# Editing a minibinder against biotin carboxyl carrier protein

Our target is the biotin carboxyl carrier protein from Pectinatus.

Target sequence: MRKNIYWIVLLCMMMVIGIYQQASAQSVINEKTILSGKVSWTIQPGIMVKQGSALVNIATLTGEITACRASADGIVQEVLVHPGDNIGNGQIVVKIIRE

Starting binder: IIDELKDLMDLAKDIIDILKGGRSFDHELKRLEKYLVIIEDEAKEESVLEMVAMNVRNGVFMLKNYDPSPYKDDAIDLFRHLYGDTQVVIDELQ

Every structure and binding outcome we discuss is a computer prediction, and none comes from an experiment.

## L78->F and G84->N

We begin with L78->F and G84->N in the binder's helix 4, and the mutant scores below its parent, the starting design. The phenylalanine keeps leucine's contact with target L35 and also reaches target I65, while position 84 still only grazes target T62. Nearby, binder H81 and D85 stop packing against target T60, so perhaps the added bulk unsettles the helix.

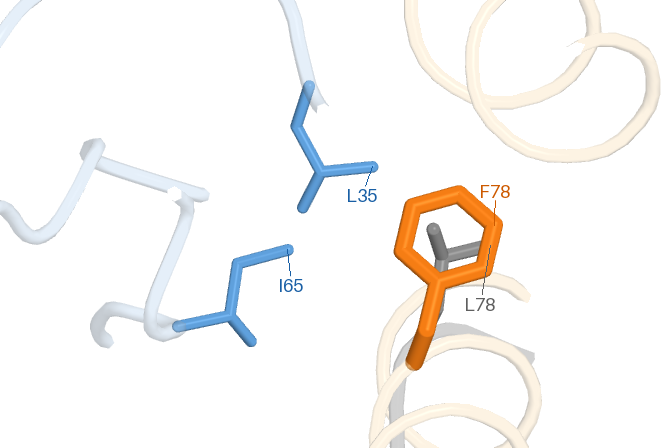
L78->F beside target L35 and I65, with the old side chain in gray, the new one in orange and target residues in blue. Here and below, any dashes link polar atoms that lie close in one sampled model; the discussion ignores those that don't recur across predictions.

## P70->K and V88->I

With P70->K and V88->I, computed binding goes up. Position 70 makes no lasting target contact before or after. At 88, isoleucine rests on target L61 as valine did, offering a little more hydrophobic surface. That may help, as may removing a proline from helix 4, but the contacts don't decide it. This mutant becomes the parent.

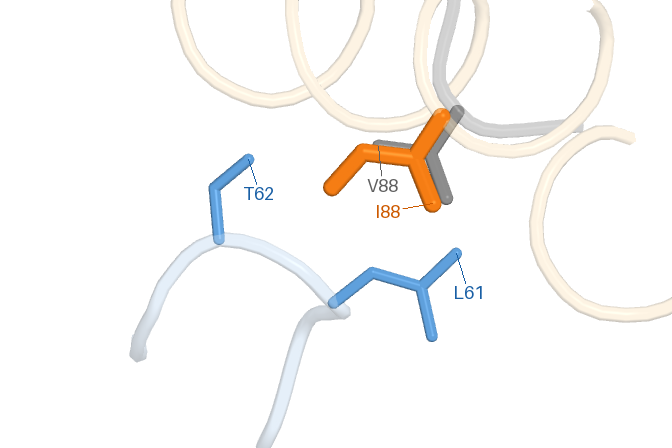
V88->I with target L61 and T62.

## N55->F and D85->Y

N55->F with D85->Y is predicted to be strongly deleterious. Binder D85 hydrogen-bonds to the backbone of target L61 and T62 and to the T62 side chain, an arrangement well suited to a small carboxylate. Tyrosine keeps the L61 bond but loses T62. Although the new F55 packs against target T60, binder M51 and I88 lose their hold on this loop, suggesting that the rings crowd it.

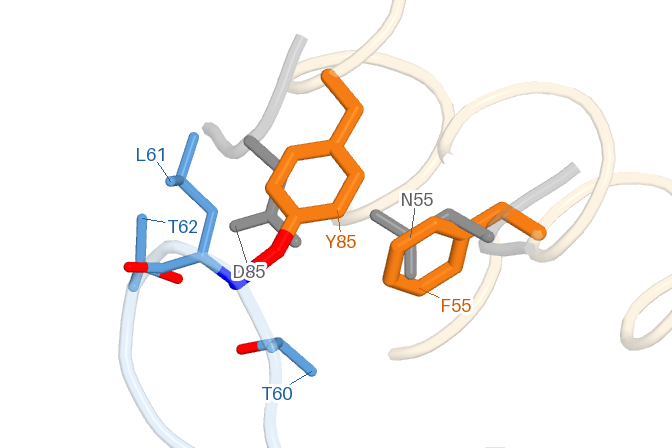
D85->Y and N55->F around target T60, L61 and T62.

## N58->T and F61->M

Now take N58->T and F61->M in helix 3. Computed binding drops sharply. Binder N58 hydrogen-bonds to both backbone and side chain of target S36, whereas the shorter threonine only packs on target L35. Methionine abandons the phenylalanine's place against target I34 and N89 for L35 and S36. The whole binder shifts, which suggests that one or both original residues set its position.

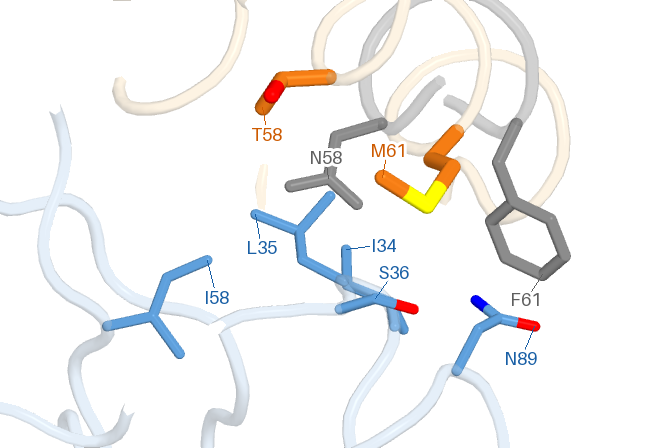
F61->M and N58->T among target I34, L35, S36, I58 and N89.

## D74->S and D77->P

The mutant carrying D74->S and D77->P scores far below the parent. Binder D74 forms a salt bridge with target R69, and serine replaces that charge pairing with a hydrogen bond. Position 77 loses its faint touch on target I65, and proline there may also distort helix 4. Either edit could account for the drop.

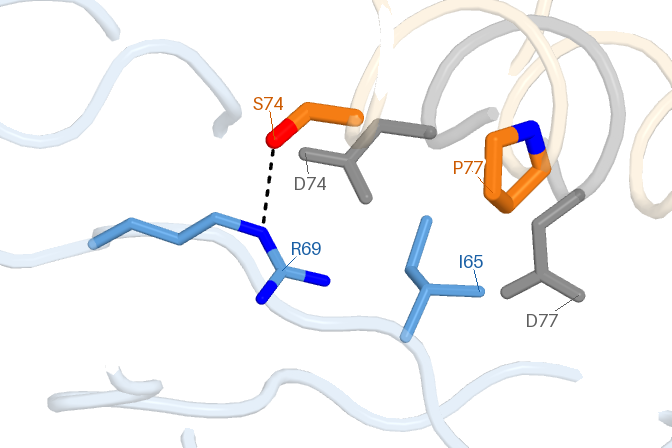
D74->S and D77->P with target I65 and R69.

## N58->R and D74->N

N58->R together with D74->N is expected to hurt badly. The complex cannot be placed with confidence, so we have no new contacts to read. Chemically, a long cation replaces the compact amide that bonds to target S36, and the charge facing target R69 disappears. Both are plausible causes.

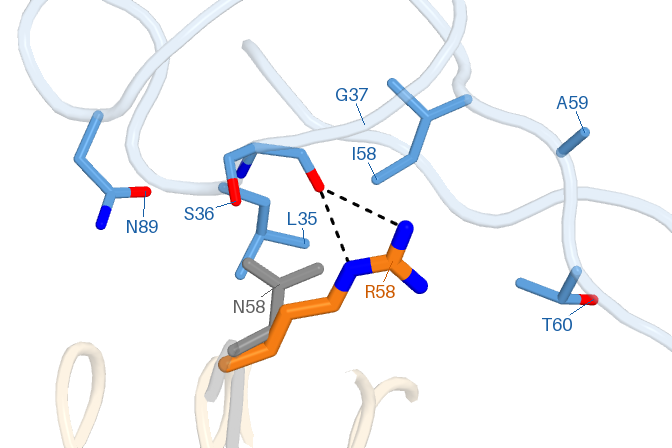
N58->R, drawn with target L35, S36, G37, I58, A59, T60 and N89.

## K6->E and R57->H

Next come K6->E and R57->H, which are predicted to be beneficial. Binder position 6, in helix 1, stays clear of the target. R57 had no stable partner, but histidine hydrogen-bonds to target N89. A shorter, less flexible side chain may present its polar group more reliably, though the edit at 6 could contribute too. We carry both forward.

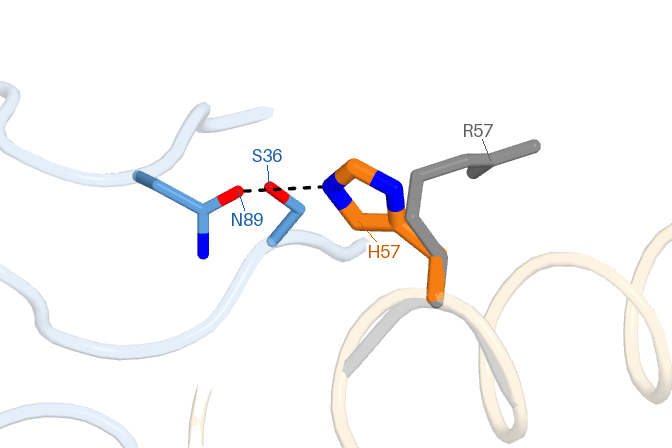
R57->H near target S36 and N89.

## N58->L and F61->R

For N58->L plus F61->R, computed binding goes down steeply. Leucine resembles asparagine in size but cannot hydrogen-bond to the backbone of target S36, and it merely brushes the surface. Arginine bonds to target N89 while giving up the ring's packing on target I34. The binder moves, losing the bond from its H57 to target N89 and the packing of its D74 on target R69.

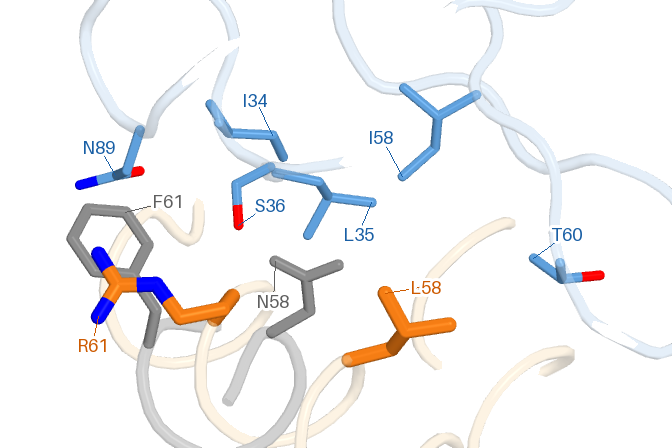
N58->L and F61->R with target I34, L35, S36, I58, T60 and N89.

## L36->K and S69->D

With the binder edits L36->K and S69->D, the mutant scores above the parent. Neither position, in helices 2 and 4 respectively, holds a target contact before or after. Elsewhere, binder H81 gains hydrogen bonds to target T60 and T62 and packs against G63. The effect appears indirect, and the contacts don't reveal how it arises. This is our new parent.

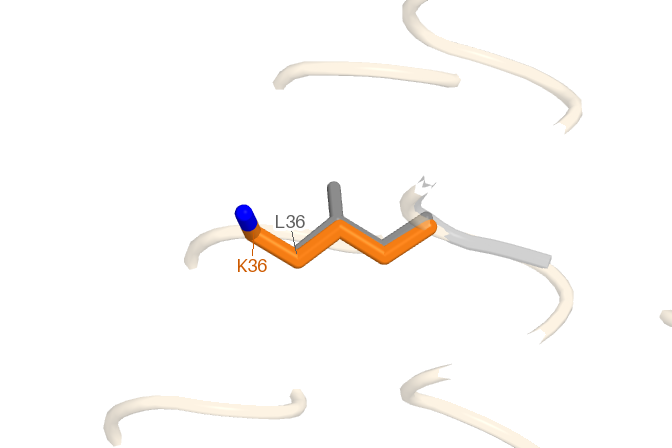
L36->K, with no target residue near enough to be drawn.

## I18->L and I88->V

I18->L and I88->V are predicted to be neutral. Binder position 18 makes no steady target contact, and the restored valine still packs on target L61, so either branched side chain seems acceptable at 88. Binder H81 loses its new hydrogen bonds at no evident cost, which cautions us against giving them too much credit. We keep the parent.

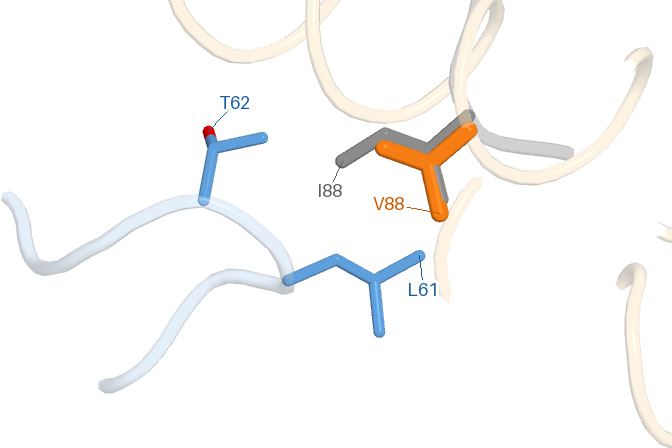
I88->V with target L61 and T62.

## F61->L and L78->F

Pairing F61->L with L78->F sends computed binding far down. The leucine at binder position 61 keeps target N89 but exchanges I34 for L35. F78, meanwhile, leaves target L35 for I65. Binder H57 loses its bond to target N89, and H81 comes away from target T60. Both edits preserve hydrophobic character, so shape probably matters here.

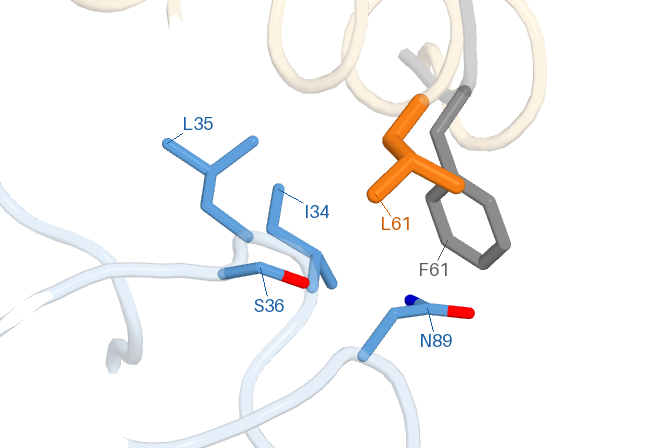
F61->L among target I34, L35, S36 and N89.

## M51->D and H81->Q

M51->D with H81->Q is expected to hurt a great deal. Binder M51 lies across target T60 and L61, while aspartate keeps only L61 and puts a charge beside that hydrophobic side chain. Glutamine at 81 retains target T60 and bonds to the E64 backbone, but loses histidine's contacts with T62, G63 and I65. A flexible amide may cover this surface less well than a ring.

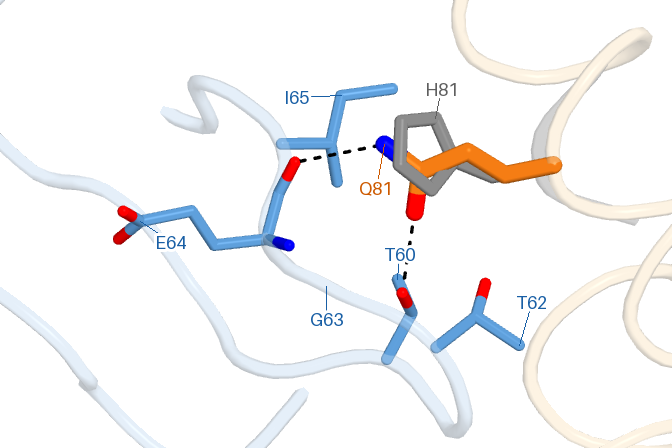
H81->Q with target T60, T62, G63, E64 and I65.

## L78->F and V89->L

Here L78->F comes with V89->L, and the mutant scores well below the parent, a large drop. No reliable binding geometry emerges. In the parent, binder L78 packs on target L35, and binder V89 just skims target L61. Every mutant with F78 has fallen short, making the ring a suspect, although it is never tested alone.

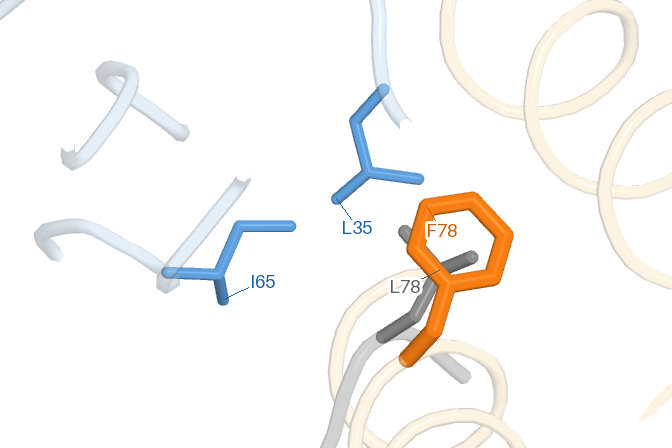
L78->F, shown with target L35 and I65.

## H57->R and I88->K

Computed binding goes down with H57->R and I88->K. Returning to arginine removes the hydrogen bond from position 57 to target N89, and lysine hardly meets target L61, where isoleucine packed. Binder H81 also loses its hydrogen bonds. This fits a preference for histidine at 57, a hydrophobic residue at 88, or both.

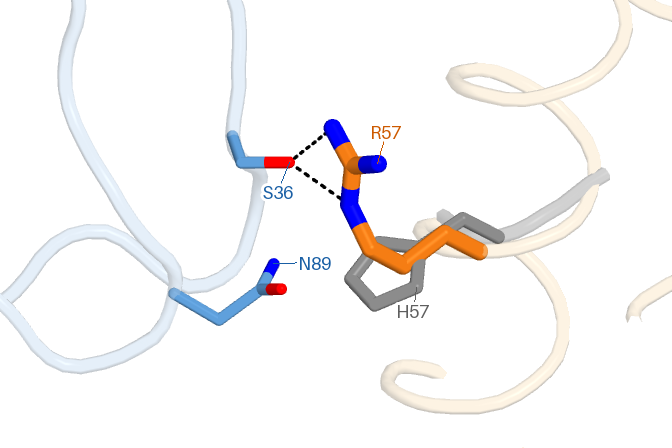
H57->R near target S36 and N89.

## F61->Y and D85->V

F61->Y and D85->V are predicted to be highly deleterious. Tyrosine preserves the packing on target I34 and N89. Valine still touches target L61, but its side chain cannot make aspartate's hydrogen bonds, and binder M51 and H81 stop packing on target T60. The contacts point toward position 85, though they don't clear the tyrosine.

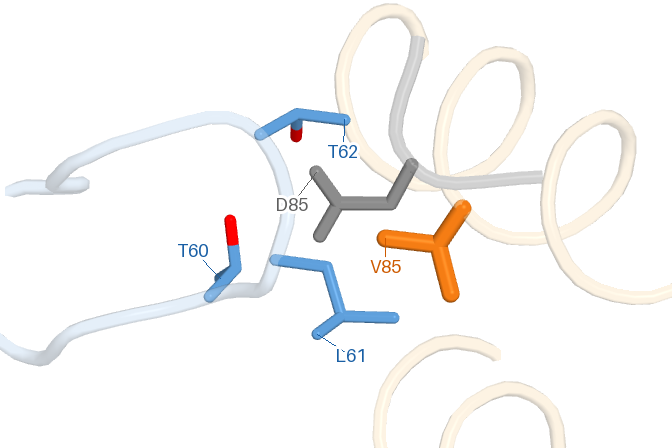
D85->V beside target T60, L61 and T62.

## M54->L and F61->R

The mutant with M54->L and F61->R scores below the parent. Leucine at 54 packs on target S36 instead of G37. Arginine hydrogen-bonds to target N89 and the I34 backbone, yet again fails to pack on I34, so polar bonds may be a poor exchange for the ring. The drop is smaller than when F61->R accompanied N58->L, consistent with an important role for binder N58.

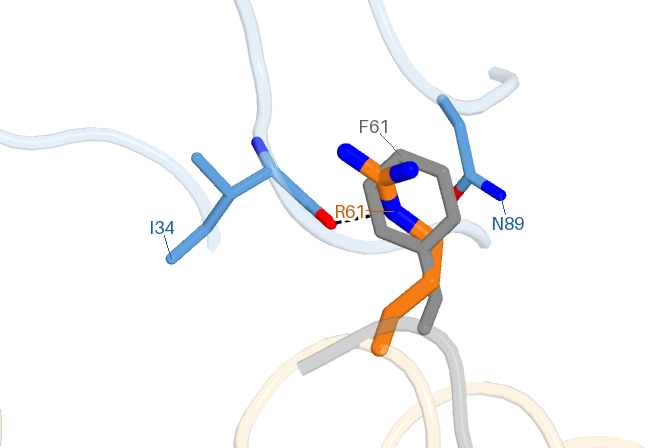
F61->R with target I34 and N89.

## N65->L and D85->E

With N65->L and D85->E, computed binding falls a long way. Binder position 65 goes from no steady contact to grazing target I34. Glutamate keeps aspartate's hydrogen bonds and even adds a bond to target T60, but binder H81 loses its bonds to T60 and T62. The longer acid may displace its neighbor, although losing those bonds was harmless earlier, so the contacts don't fully explain this result.

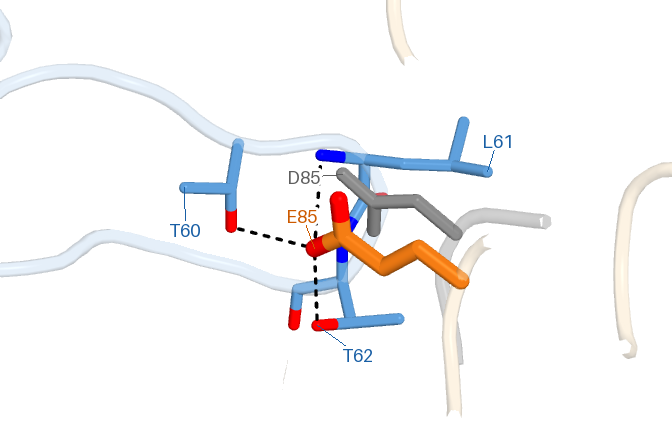
D85->E beside target T60, L61 and T62.

## F61->A and D85->S

F61->A and D85->S are expected to hurt severely. The prediction finds no dependable placement for the binder. Alanine removes the ring that covered target I34, and serine removes the carboxylate that held the backbone of target L61 and T62. Support is probably weakened in both places at once.

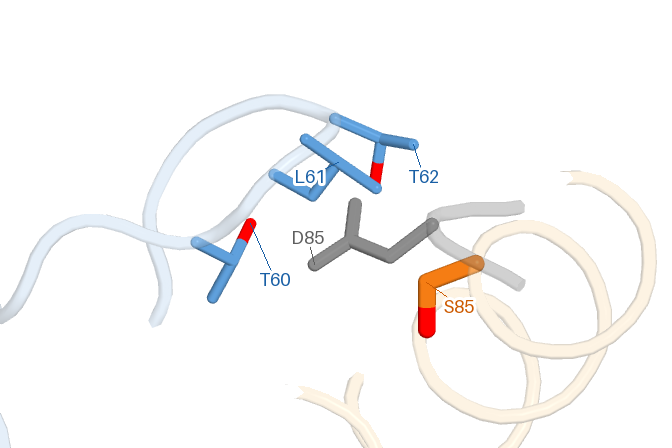
D85->S, drawn with target T60, L61 and T62.

## The resulting design and what the predictions favor

The best design carries K6->E, L36->K, R57->H, S69->D, P70->K and V88->I. It scores far above the start, and its interface is predicted with confidence.

Final binder: IIDELEDLMDLAKDIIDILKGGRSFDHELKRLEKYKVIIEDEAKEESVLEMVAMNVHNGVFMLKNYDPDKYKDDAIDLFRHLYGDTQIVIDELQ

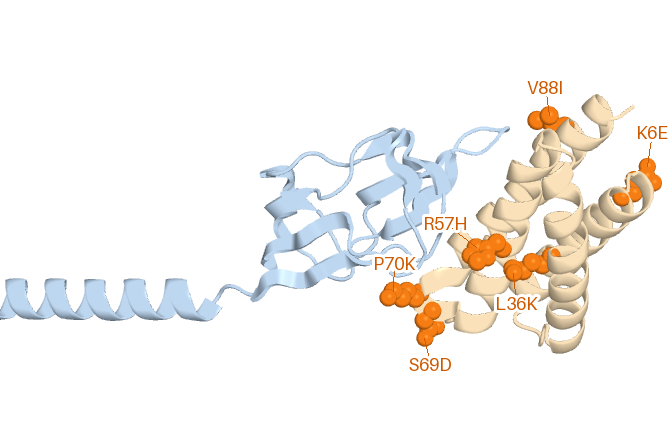
The final complex, with the target in pale blue, the binder in pale orange and side chains that differ from the start as orange spheres.

So what does this target want? Our edits come in pairs, so preferences at single positions remain inferences. On binder helix 3, the predictions favor a compact amide, N58, bonding to target S36, and an aromatic ring, F61, against target I34 and N89. H57 adds a hydrogen bond to target N89, and the flexible M51 and M54 cover target T60, L61 and G37.

On helix 4, they favor a short acid, D85, at the backbone of target L61 and T62, with the H81 ring alongside. Another acid, D74, pairs with target R69. Modest hydrophobic side chains suit the rest: leucine at 78 against target L35, and isoleucine or valine at 88 against target L61. Binder M62 and Y71 add packing on target I34.

The predictions argue against replacing binder N58, F61, D74 or D85, since every mutant that does so scores below its parent, even with a similar side chain. They also discourage a ring at 78, a proline in the middle of helix 4, and charges at 51 or 88. The gains in computed binding come from leaving the central contacts in place and editing the rim of the interface and positions beyond it.